# Designing a Minibinder Against a Bacterial N-Acetyltransferase

## The starting design

The target was a bacterial GNAT family N-acetyltransferase, a member of a large family of enzymes that transfer acetyl groups from acetyl-CoA to their substrates. The binder was a 91-residue minibinder, mostly helical, with a short strand near its C-terminus.

Target sequence: MHLRPAGPDDAPALARLSGEFGYSEEVAPLRERLFALLRQADQTLWLAEEDGEVLGWMNARINHQLESPPHAEITGLVVTAQRRSQGIGAALVAQAEHWARERGLGELRVRSRLERTLAHAFYRRQGYAELKSQRCFGKAL

Starting binder sequence: GEEERERTKEHADALVNHLDDAGFSPETVEAIKEEAKRLVAAGLDMLTILDILIEAFKDDPEAKRFIEDYKEAYERAEKTGDYTDLYFIMN

The structures and effects described here all came from a structural model; they are plausible expectations that no experiment has checked.

In the starting model, three parts of the binder met the target. Helix 1 lay along the target's loop at R84 to G87 and the start of the helix that follows. There the binder's D20 hydrogen-bonded to the backbone of Q86 and G87, D21 formed a salt bridge with R84, and the small A22 sat against F122 and R125. Helix 4 ran beside the target's 117–126 helix, with E62 paired to R125 and D69 to R124. The C-terminal segment placed F88 against E20, F21 and T80, and I89 against L77, V79 and F122. The target surface was thus a mixture of greasy patches and many arginines.

Each trial below is compared with the baseline, meaning the best design so far.

## Trial 1: D20E/N91D

This trial lengthened an acid on helix 1 and gave the C-terminal residue a negative charge. The predicted outcome of D20E/N91D for engagement of the target was a loss, so the baseline stayed as it was. D20 had used its side chain to hydrogen-bond to the backbone of the target's Q86 and G87; E20 kept only the packing on Q86 and the backbone pairing with G87. N91 had packed on G76 and hydrogen-bonded to R116 and Y123, whereas D91 formed salt bridges with R113 and R116. The contacts do not explain why two added salt bridges came with a decline, nor which substitution was responsible.

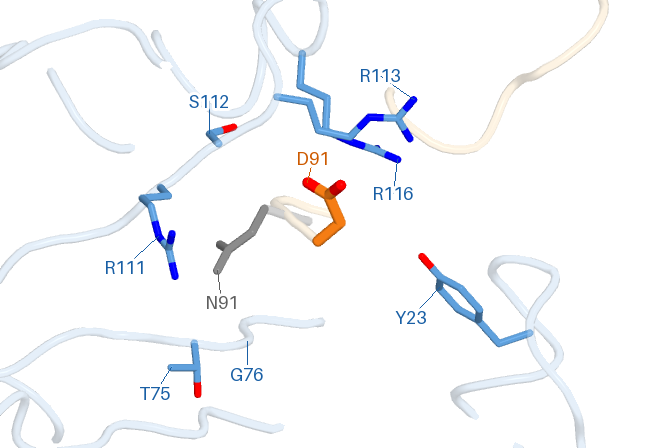
Close-up of N91D, with the old side chain in gray, the new one in orange and target residues including G76, R113 and R116 in blue. Each close-up shows one of several predicted models, with close polar atoms joined by dashes; the description keeps to bonds found in a majority of the models.

## Trial 2: N91Q

Here the same C-terminal residue was changed alone, to a longer side chain that is also polar and uncharged. What N91Q did to predicted binding, relative to the baseline, was essentially nothing, and it was not carried forward. N91's packing on G76 and its hydrogen bonds to R116 and Y123 gave way to light touches on T75, R111, S112, R113 and R116. The likely inference is that this end of the binder contributed little through any single contact.

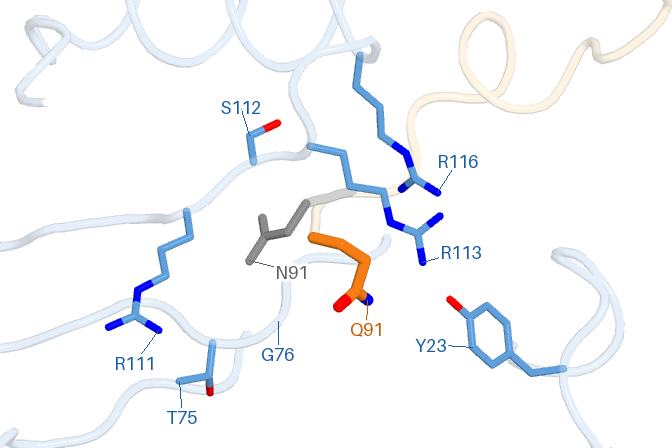
Close-up of N91Q beside the target's T75, G76, R111, R113 and R116.

## Trial 3: A22R

A22 sat on helix 1, in close contact with the target's F122 and R125, and its backbone hydrogen-bonded to Q126. This substitution replaced it with a long, positively charged side chain. Given A22R, the binder was predicted to bind the target much worse, and the baseline was kept. The model could not place R22 reliably. A probable reason is that the spot had room only for a small residue, and that a second positive charge next to R125 was unwelcome.

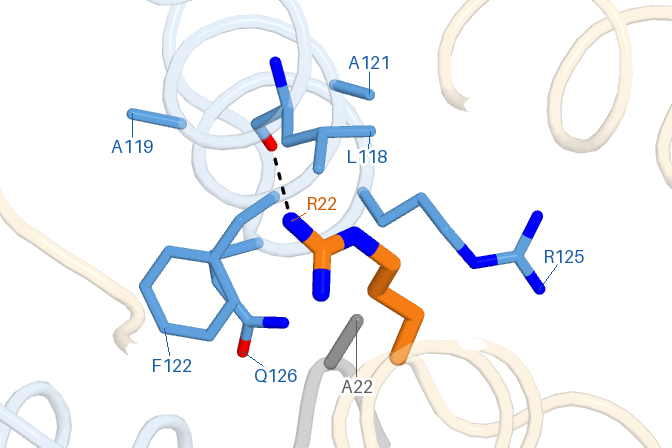
Close-up of A22R facing the target's F122, R125 and Q126.

## Trial 4: D20M/E62D

This trial removed the charge from position 20 on helix 1 and shortened the acid at position 62 on helix 4. The variant's affinity for the target was estimated to be close to that of the baseline, which remained in place. M20 lost the side-chain hydrogen bonds to the backbone of Q86 and G87 but kept its packing on Q86 and its backbone pairing with G87. D62 preserved the salt bridge with the target's R125. The side-chain hydrogen bonds of D20 may therefore have been worth little, although the paired substitution leaves some doubt.

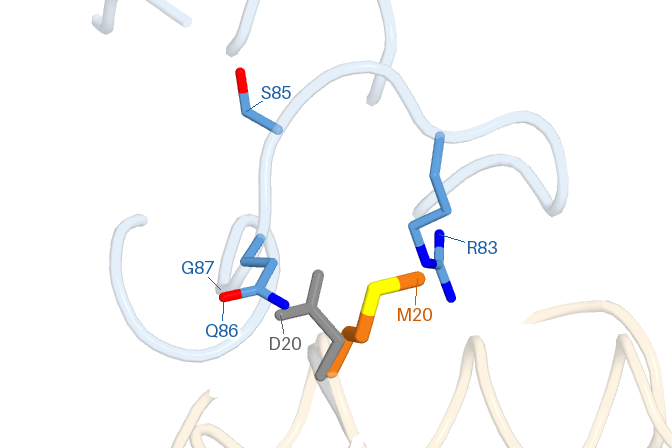
Close-up of D20M near the target's R83, S85, Q86 and G87.

## Trial 5: D21F

D21, on helix 1, formed a salt bridge with the target's R84 and paired through its backbone with A90. Introducing D21F, a large aromatic in place of an acid, produced no predicted shift in binding, and the baseline kept D21. F21 gave up both of those interactions and packed instead on V79, I88, G89 and F122. The binder's N17 and H18 also moved onto A81, and M90 onto V78. The likely reading is an even trade of charge pairing for greasy contact, which suggests that position 21 did not depend on an acid.

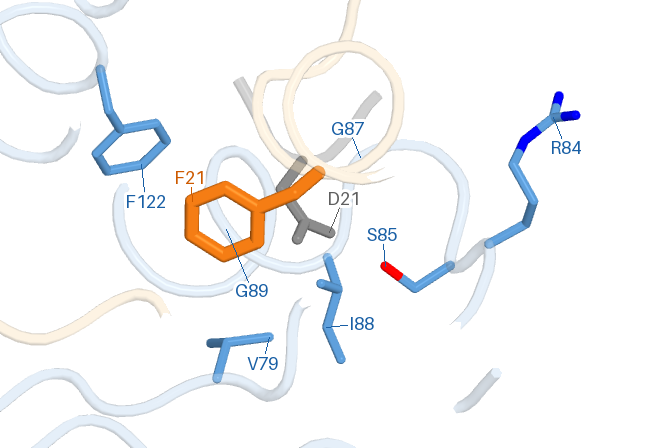
Close-up of D21F among the target's V79, R84, I88, G89 and F122.

## Trial 6: A22Y/A73R

Two small alanines were enlarged together: A22 on helix 1, against the target's F122 and R125, and A73 on helix 4, against L118. The predicted outcome of A22Y/A73R for engagement of the target was a large loss, and neither substitution was kept. The model gave no dependable position for either new side chain. Crowding is the likely cause, since both alanines were already touching the target, but the trial cannot say how much each substitution contributed.

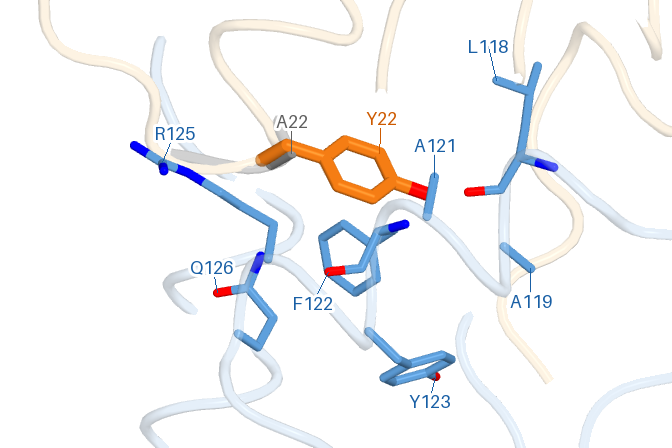
Close-up of A22Y, laid onto the earlier design's pose, near the target's F122, Y123, R125 and Q126.

## Trial 7: E62K/L86A

On helix 4, E62 held a salt bridge with the target's R125; on helix 5, L86 made only slight contact with L118. This trial reversed the charge of the first and trimmed the second. What E62K/L86A did to predicted binding, relative to the baseline, was reduce it severely, so the baseline was unchanged. Neither new residue could be placed with confidence. Setting a lysine opposite an arginine puts like charges together, which is a plausible reason for the decline, though L86A was present too.

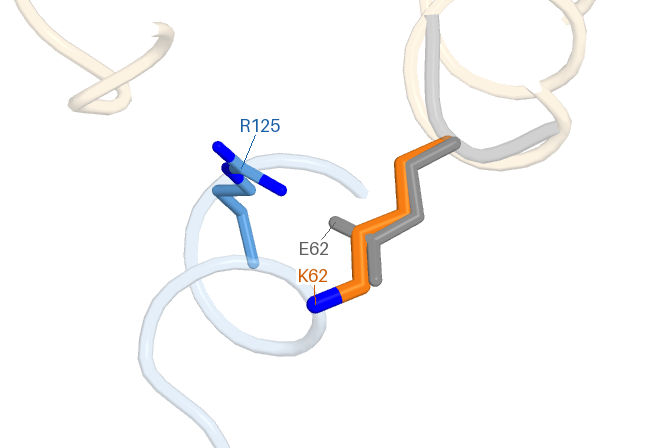
Close-up of E62K, laid onto the earlier design's pose, facing the target's R125.

## Trial 8: R76Q/F88E

R76, on helix 4, hydrogen-bonded to the backbone of the target's E115, and F88, on the C-terminal strand, packed on E20, F21 and T80. Both were replaced, one by a neutral polar residue and the other by an acid. With R76Q/F88E, the binder was expected to bind the target worse, and the baseline stood. Q76 held no lasting contact. E88 gained a salt bridge with R116 but kept only F21 from its earlier packing, and the binder's M90 came away from F21 and R116. A charged group was probably a poor substitute for an aromatic ring on this greasy patch, but the two effects were not separated.

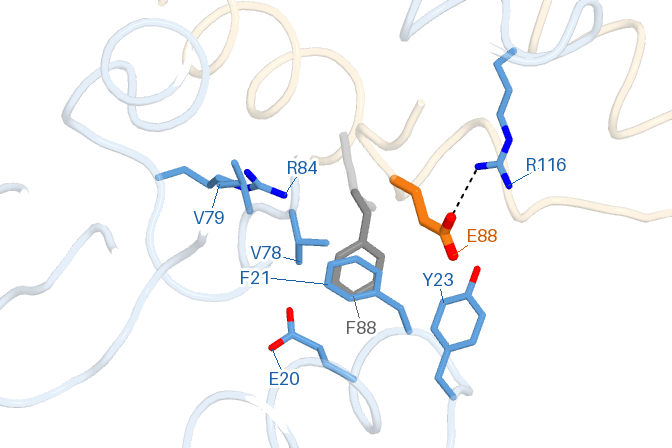
Close-up of F88E around the target's E20, F21 and R116.

## Trial 9: D69E

D69, midway along helix 4, packed on the target's A121 and formed a salt bridge with R124. The substitution kept the charge and added length. The D69E variant's predicted affinity for the target was close to that of the baseline, which was retained. E69 kept both contacts, while F66 picked up packing on L118, and N17 and H18 on A81. The preserved negative charge probably explains why so little changed.

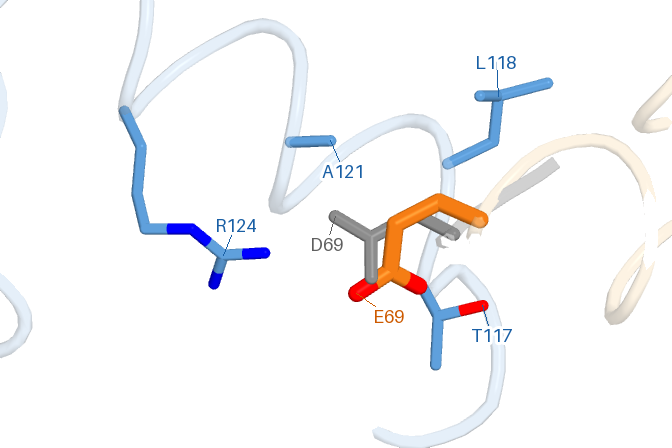
Close-up of D69E by the target's L118, A121 and R124.

## Trial 10: Y87L/F88V

Two neighboring aromatics near the C-terminus were replaced by smaller aliphatic residues. Introducing Y87L/F88V brought no shift in modelled binding, so the pair was not carried forward. Y87 had packed on the target's A81 and paired with it through the backbone; L87 only grazed it. F88 had packed on E20, F21 and T80, and V88 kept F21 alone, while M90 gained contact with Y23. Taken together, the result suggests that neither aromatic ring was essential so long as position 88 stayed greasy.

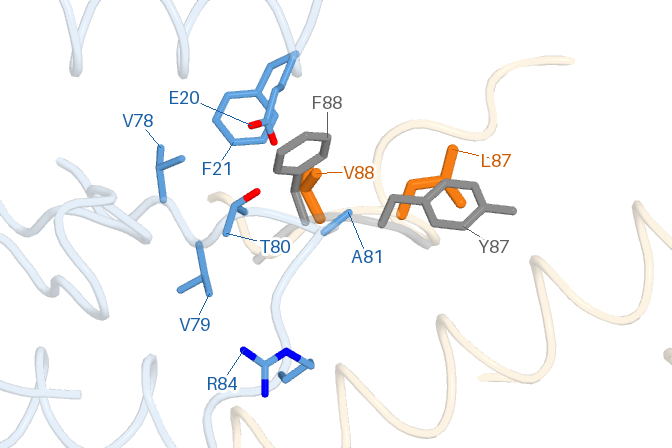
Close-up of Y87L/F88V near the target's E20, F21, T80 and A81.

## Trial 11: F24Q

F24 sat in the loop after helix 1, packed on the target's R125. This substitution replaced its aromatic ring with a polar, uncharged side chain. The predicted outcome of F24Q for engagement of the target was a loss, and F24 stayed in the baseline. Q24 had no reliable placement in the model. An aromatic ring can pack favorably against a positively charged arginine, and losing that partnership is the likely reason for the decline.

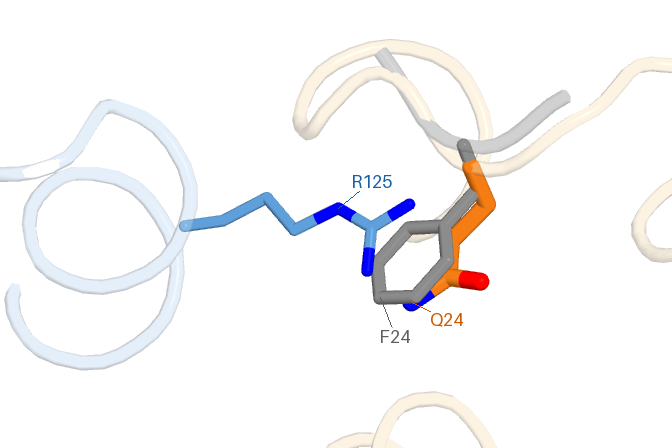
Close-up of F24Q beside the target's R125.

## Trial 12: I89L

I89, on the C-terminal strand, packed on the target's L77, V79 and F122. The substitution kept the size and greasy character but changed the branching. What I89L did to predicted binding, relative to the baseline, was improve it, and the baseline now carried L89. L89 held all three contacts, added packing on A119 and paired through its backbone with V79. Leucine's shape probably suited this greasy patch better.

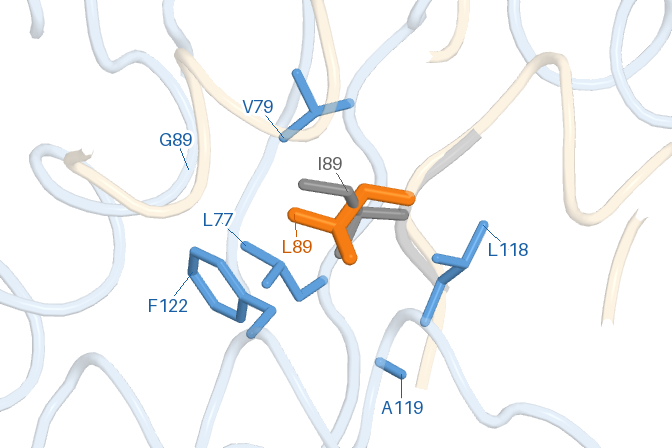
Close-up of I89L among the target's L77, V79, A119 and F122.

## Trial 13: Y87K

In the new baseline, Y87 on helix 5 packed on the target's Q82 and paired through its backbone with A81. Here it became a lysine. Given Y87K, the binder was predicted to bind the target better, so K87 joined L89 in the baseline. The listed contacts were fewer, however: K87 made a backbone hydrogen bond to R83, and N91 lost its packing on G76. The contacts therefore do not account for the gain.

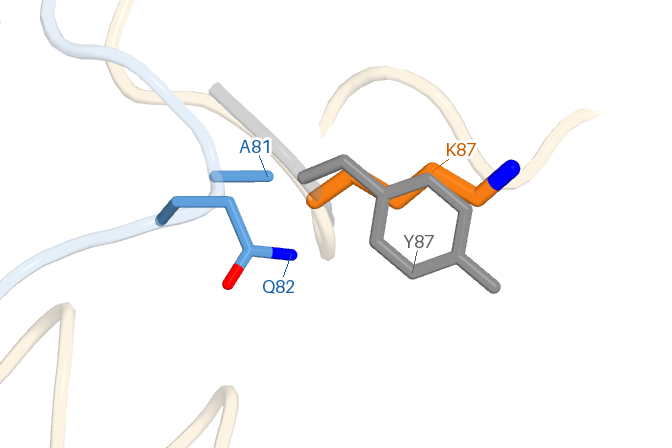
Close-up of Y87K near the target's A81 and Q82.

## Trial 14: T84R

T84, on helix 5, had no lasting contact with the target. The substitution put a long, positively charged side chain there. The T84R variant's affinity for the target was estimated to be lower than that of the baseline, which kept T84. R84 of the binder did reach the target's F21 and pack on it, so an added contact came with a poorer prediction. Nothing in the contacts explains this.

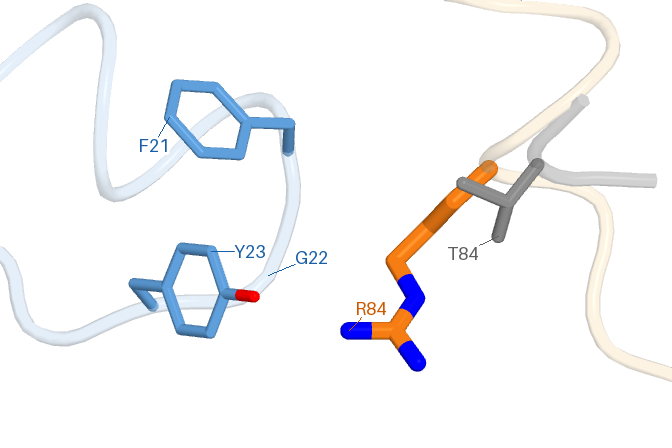
Close-up of T84R near the target's F21, G22 and Y23.

## Trial 15: F66I/D85Q

F66, on helix 4, packed on the target's A121, and D85, on helix 5, formed a salt bridge with R116. One lost its ring and the other its charge. Introducing F66I/D85Q led to a predicted decline in binding, and the baseline was left alone. I66 touched L118 and A121 only lightly. Q85 still packed on R116 and gained hydrogen bonds to the backbone of E115, T117 and L118, but its salt bridge was gone, as was the one between D69 and R124. Weaker charge pairing with the arginines may be the reason, though the two substitutions cannot be told apart.

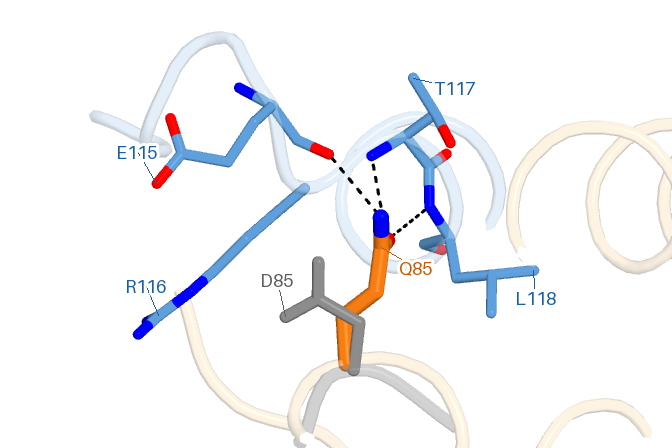
Close-up of D85Q by the target's E115, R116, T117 and L118.

## Trial 16: A73G/L86M

Both substitutions faced the target's L118: A73 packed on it from helix 4, and L86 brushed it from helix 5. The predicted outcome of A73G/L86M for engagement of the target was a loss, so neither entered the baseline. G73 touched T117 and L118 only faintly, while M86 packed on L118 more firmly than L86 had. F88 also lost its packing on T80. Glycine's missing side chain may have cost some contact, but the pair was tested only together.

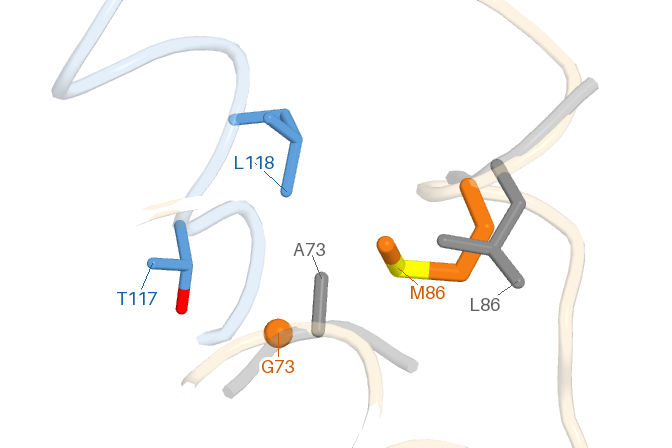
Close-up of A73G/L86M around the target's T117 and L118.

## Trial 17: A14F/K33E

A14 on helix 1 and K33 on helix 2 had no lasting contact with the target. One became a large aromatic, and the other changed from positive to negative. What A14F/K33E did to predicted binding, relative to the baseline, was improve it, and both were carried forward. F14 packed on Q82, and E33 formed a salt bridge with R84. N17 also gained contacts with A81 and R84, while D21 lost its salt bridge with R83. New contact from two formerly idle positions is a likely reason, with the credit shared.

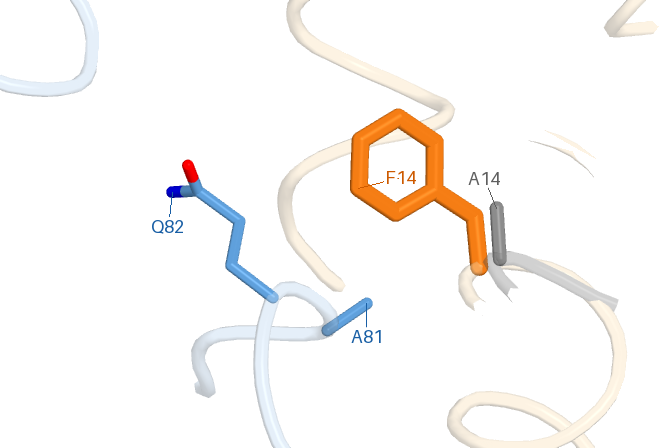
Close-up of A14F near the target's A81 and Q82.

## Trial 18: D21S/D85E

On helix 1, D21 hydrogen-bonded to the target's S85 and paired through its backbone with A90; on helix 5, D85 formed a salt bridge with R116. The first became a small, neutral polar residue and the second a longer acid. Given D21S/D85E, the binder was expected to bind the target better, and both became part of the baseline. S21 hydrogen-bonded to the backbone of G89 and paired through its own backbone with G89 and A90. E85 packed on R116 and L118, and its side chain hydrogen-bonded to the backbone of T117. These added contacts probably helped, but the trial does not divide the gain.

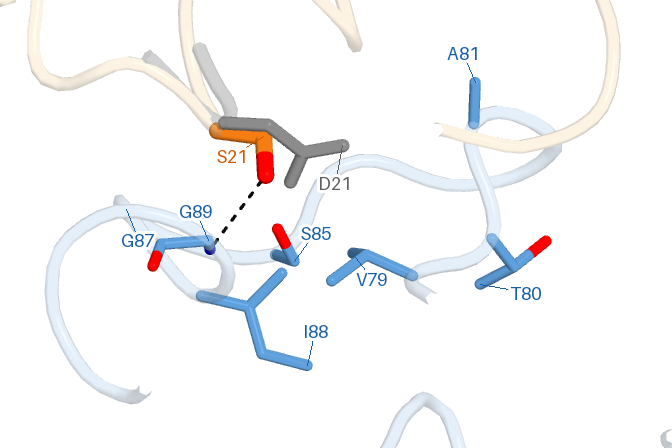
Close-up of D21S near the target's S85, I88 and G89.

## Trial 19: E75I/E85D

E75, on helix 4, made no lasting contact with the target, and E85 was the acid just introduced on helix 5. The first became greasy, and the second went back to the shorter acid. The variant's affinity for the target was estimated to be close to that of the baseline, which kept E75 and E85. I75 still touched nothing. D85 regained its salt bridge with R116 but lost the contacts with L118 and T117. The shared negative charge probably made the two acids nearly interchangeable here.

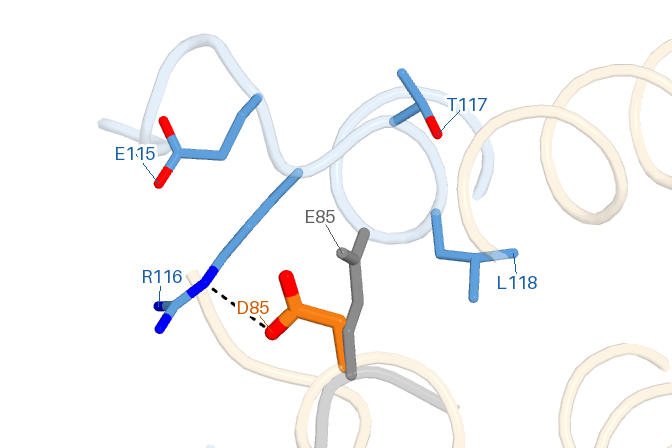
Close-up of E85D by the target's R116, T117 and L118.

## The final design

The best design was the baseline set in Trial 18. It carried A14F, D21S, K33E, D85E, Y87K and I89L, and was predicted to bind far better than the starting design.

Final binder sequence: GEEERERTKEHADFLVNHLDSAGFSPETVEAIEEEAKRLVAAGLDMLTILDILIEAFKDDPEAKRFIEDYKEAYERAEKTGDYTELKFLMN

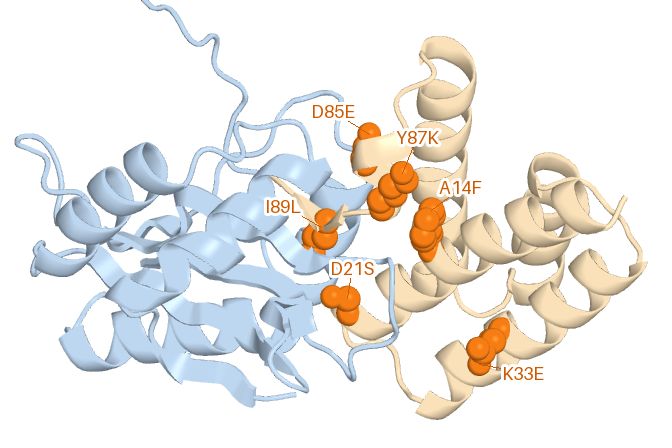
The whole final complex, with the target in pale blue, the binder in pale orange and the side chains that differ from the start shown as orange spheres.

## What this target wants from a binder

The predictions favor a binder that answers the target's arginines with acids and its greasy patches with well-shaped greasy side chains. Position 62 should carry an acid for R125: aspartate was tolerated there, while the lysine variant, which also carried L86A, fared very badly. Position 69 suits either acid, facing R124. Position 85 also appears to favor an acid near R116, though its glutamine variant was tested only alongside F66I. E33, opposite R84, arrived in a favorable pair with F14.

Among the greasy positions, 89 gave the clearest lesson: leucine was predicted to do better than isoleucine against L77, V79, A119 and F122. Position 24 needs its aromatic ring on R125. Position 88 seems to need a greasy residue on F21, with valine tolerated and glutamate doubtful, although both were tested in pairs.

Position 22 should stay small, because arginine alone was strongly disfavored and tyrosine failed in company with A73R. Position 21 is flexible: phenylalanine was neutral, and serine came with a gain shared with D85E. Lysine is favored at position 87, for reasons the contacts leave open.

What to avoid is bulk where helix 1 presses on F122 and R125, positive charge facing R125, and arginine at position 84. Contact counting also deserves caution, since several variants gained contacts without any predicted benefit.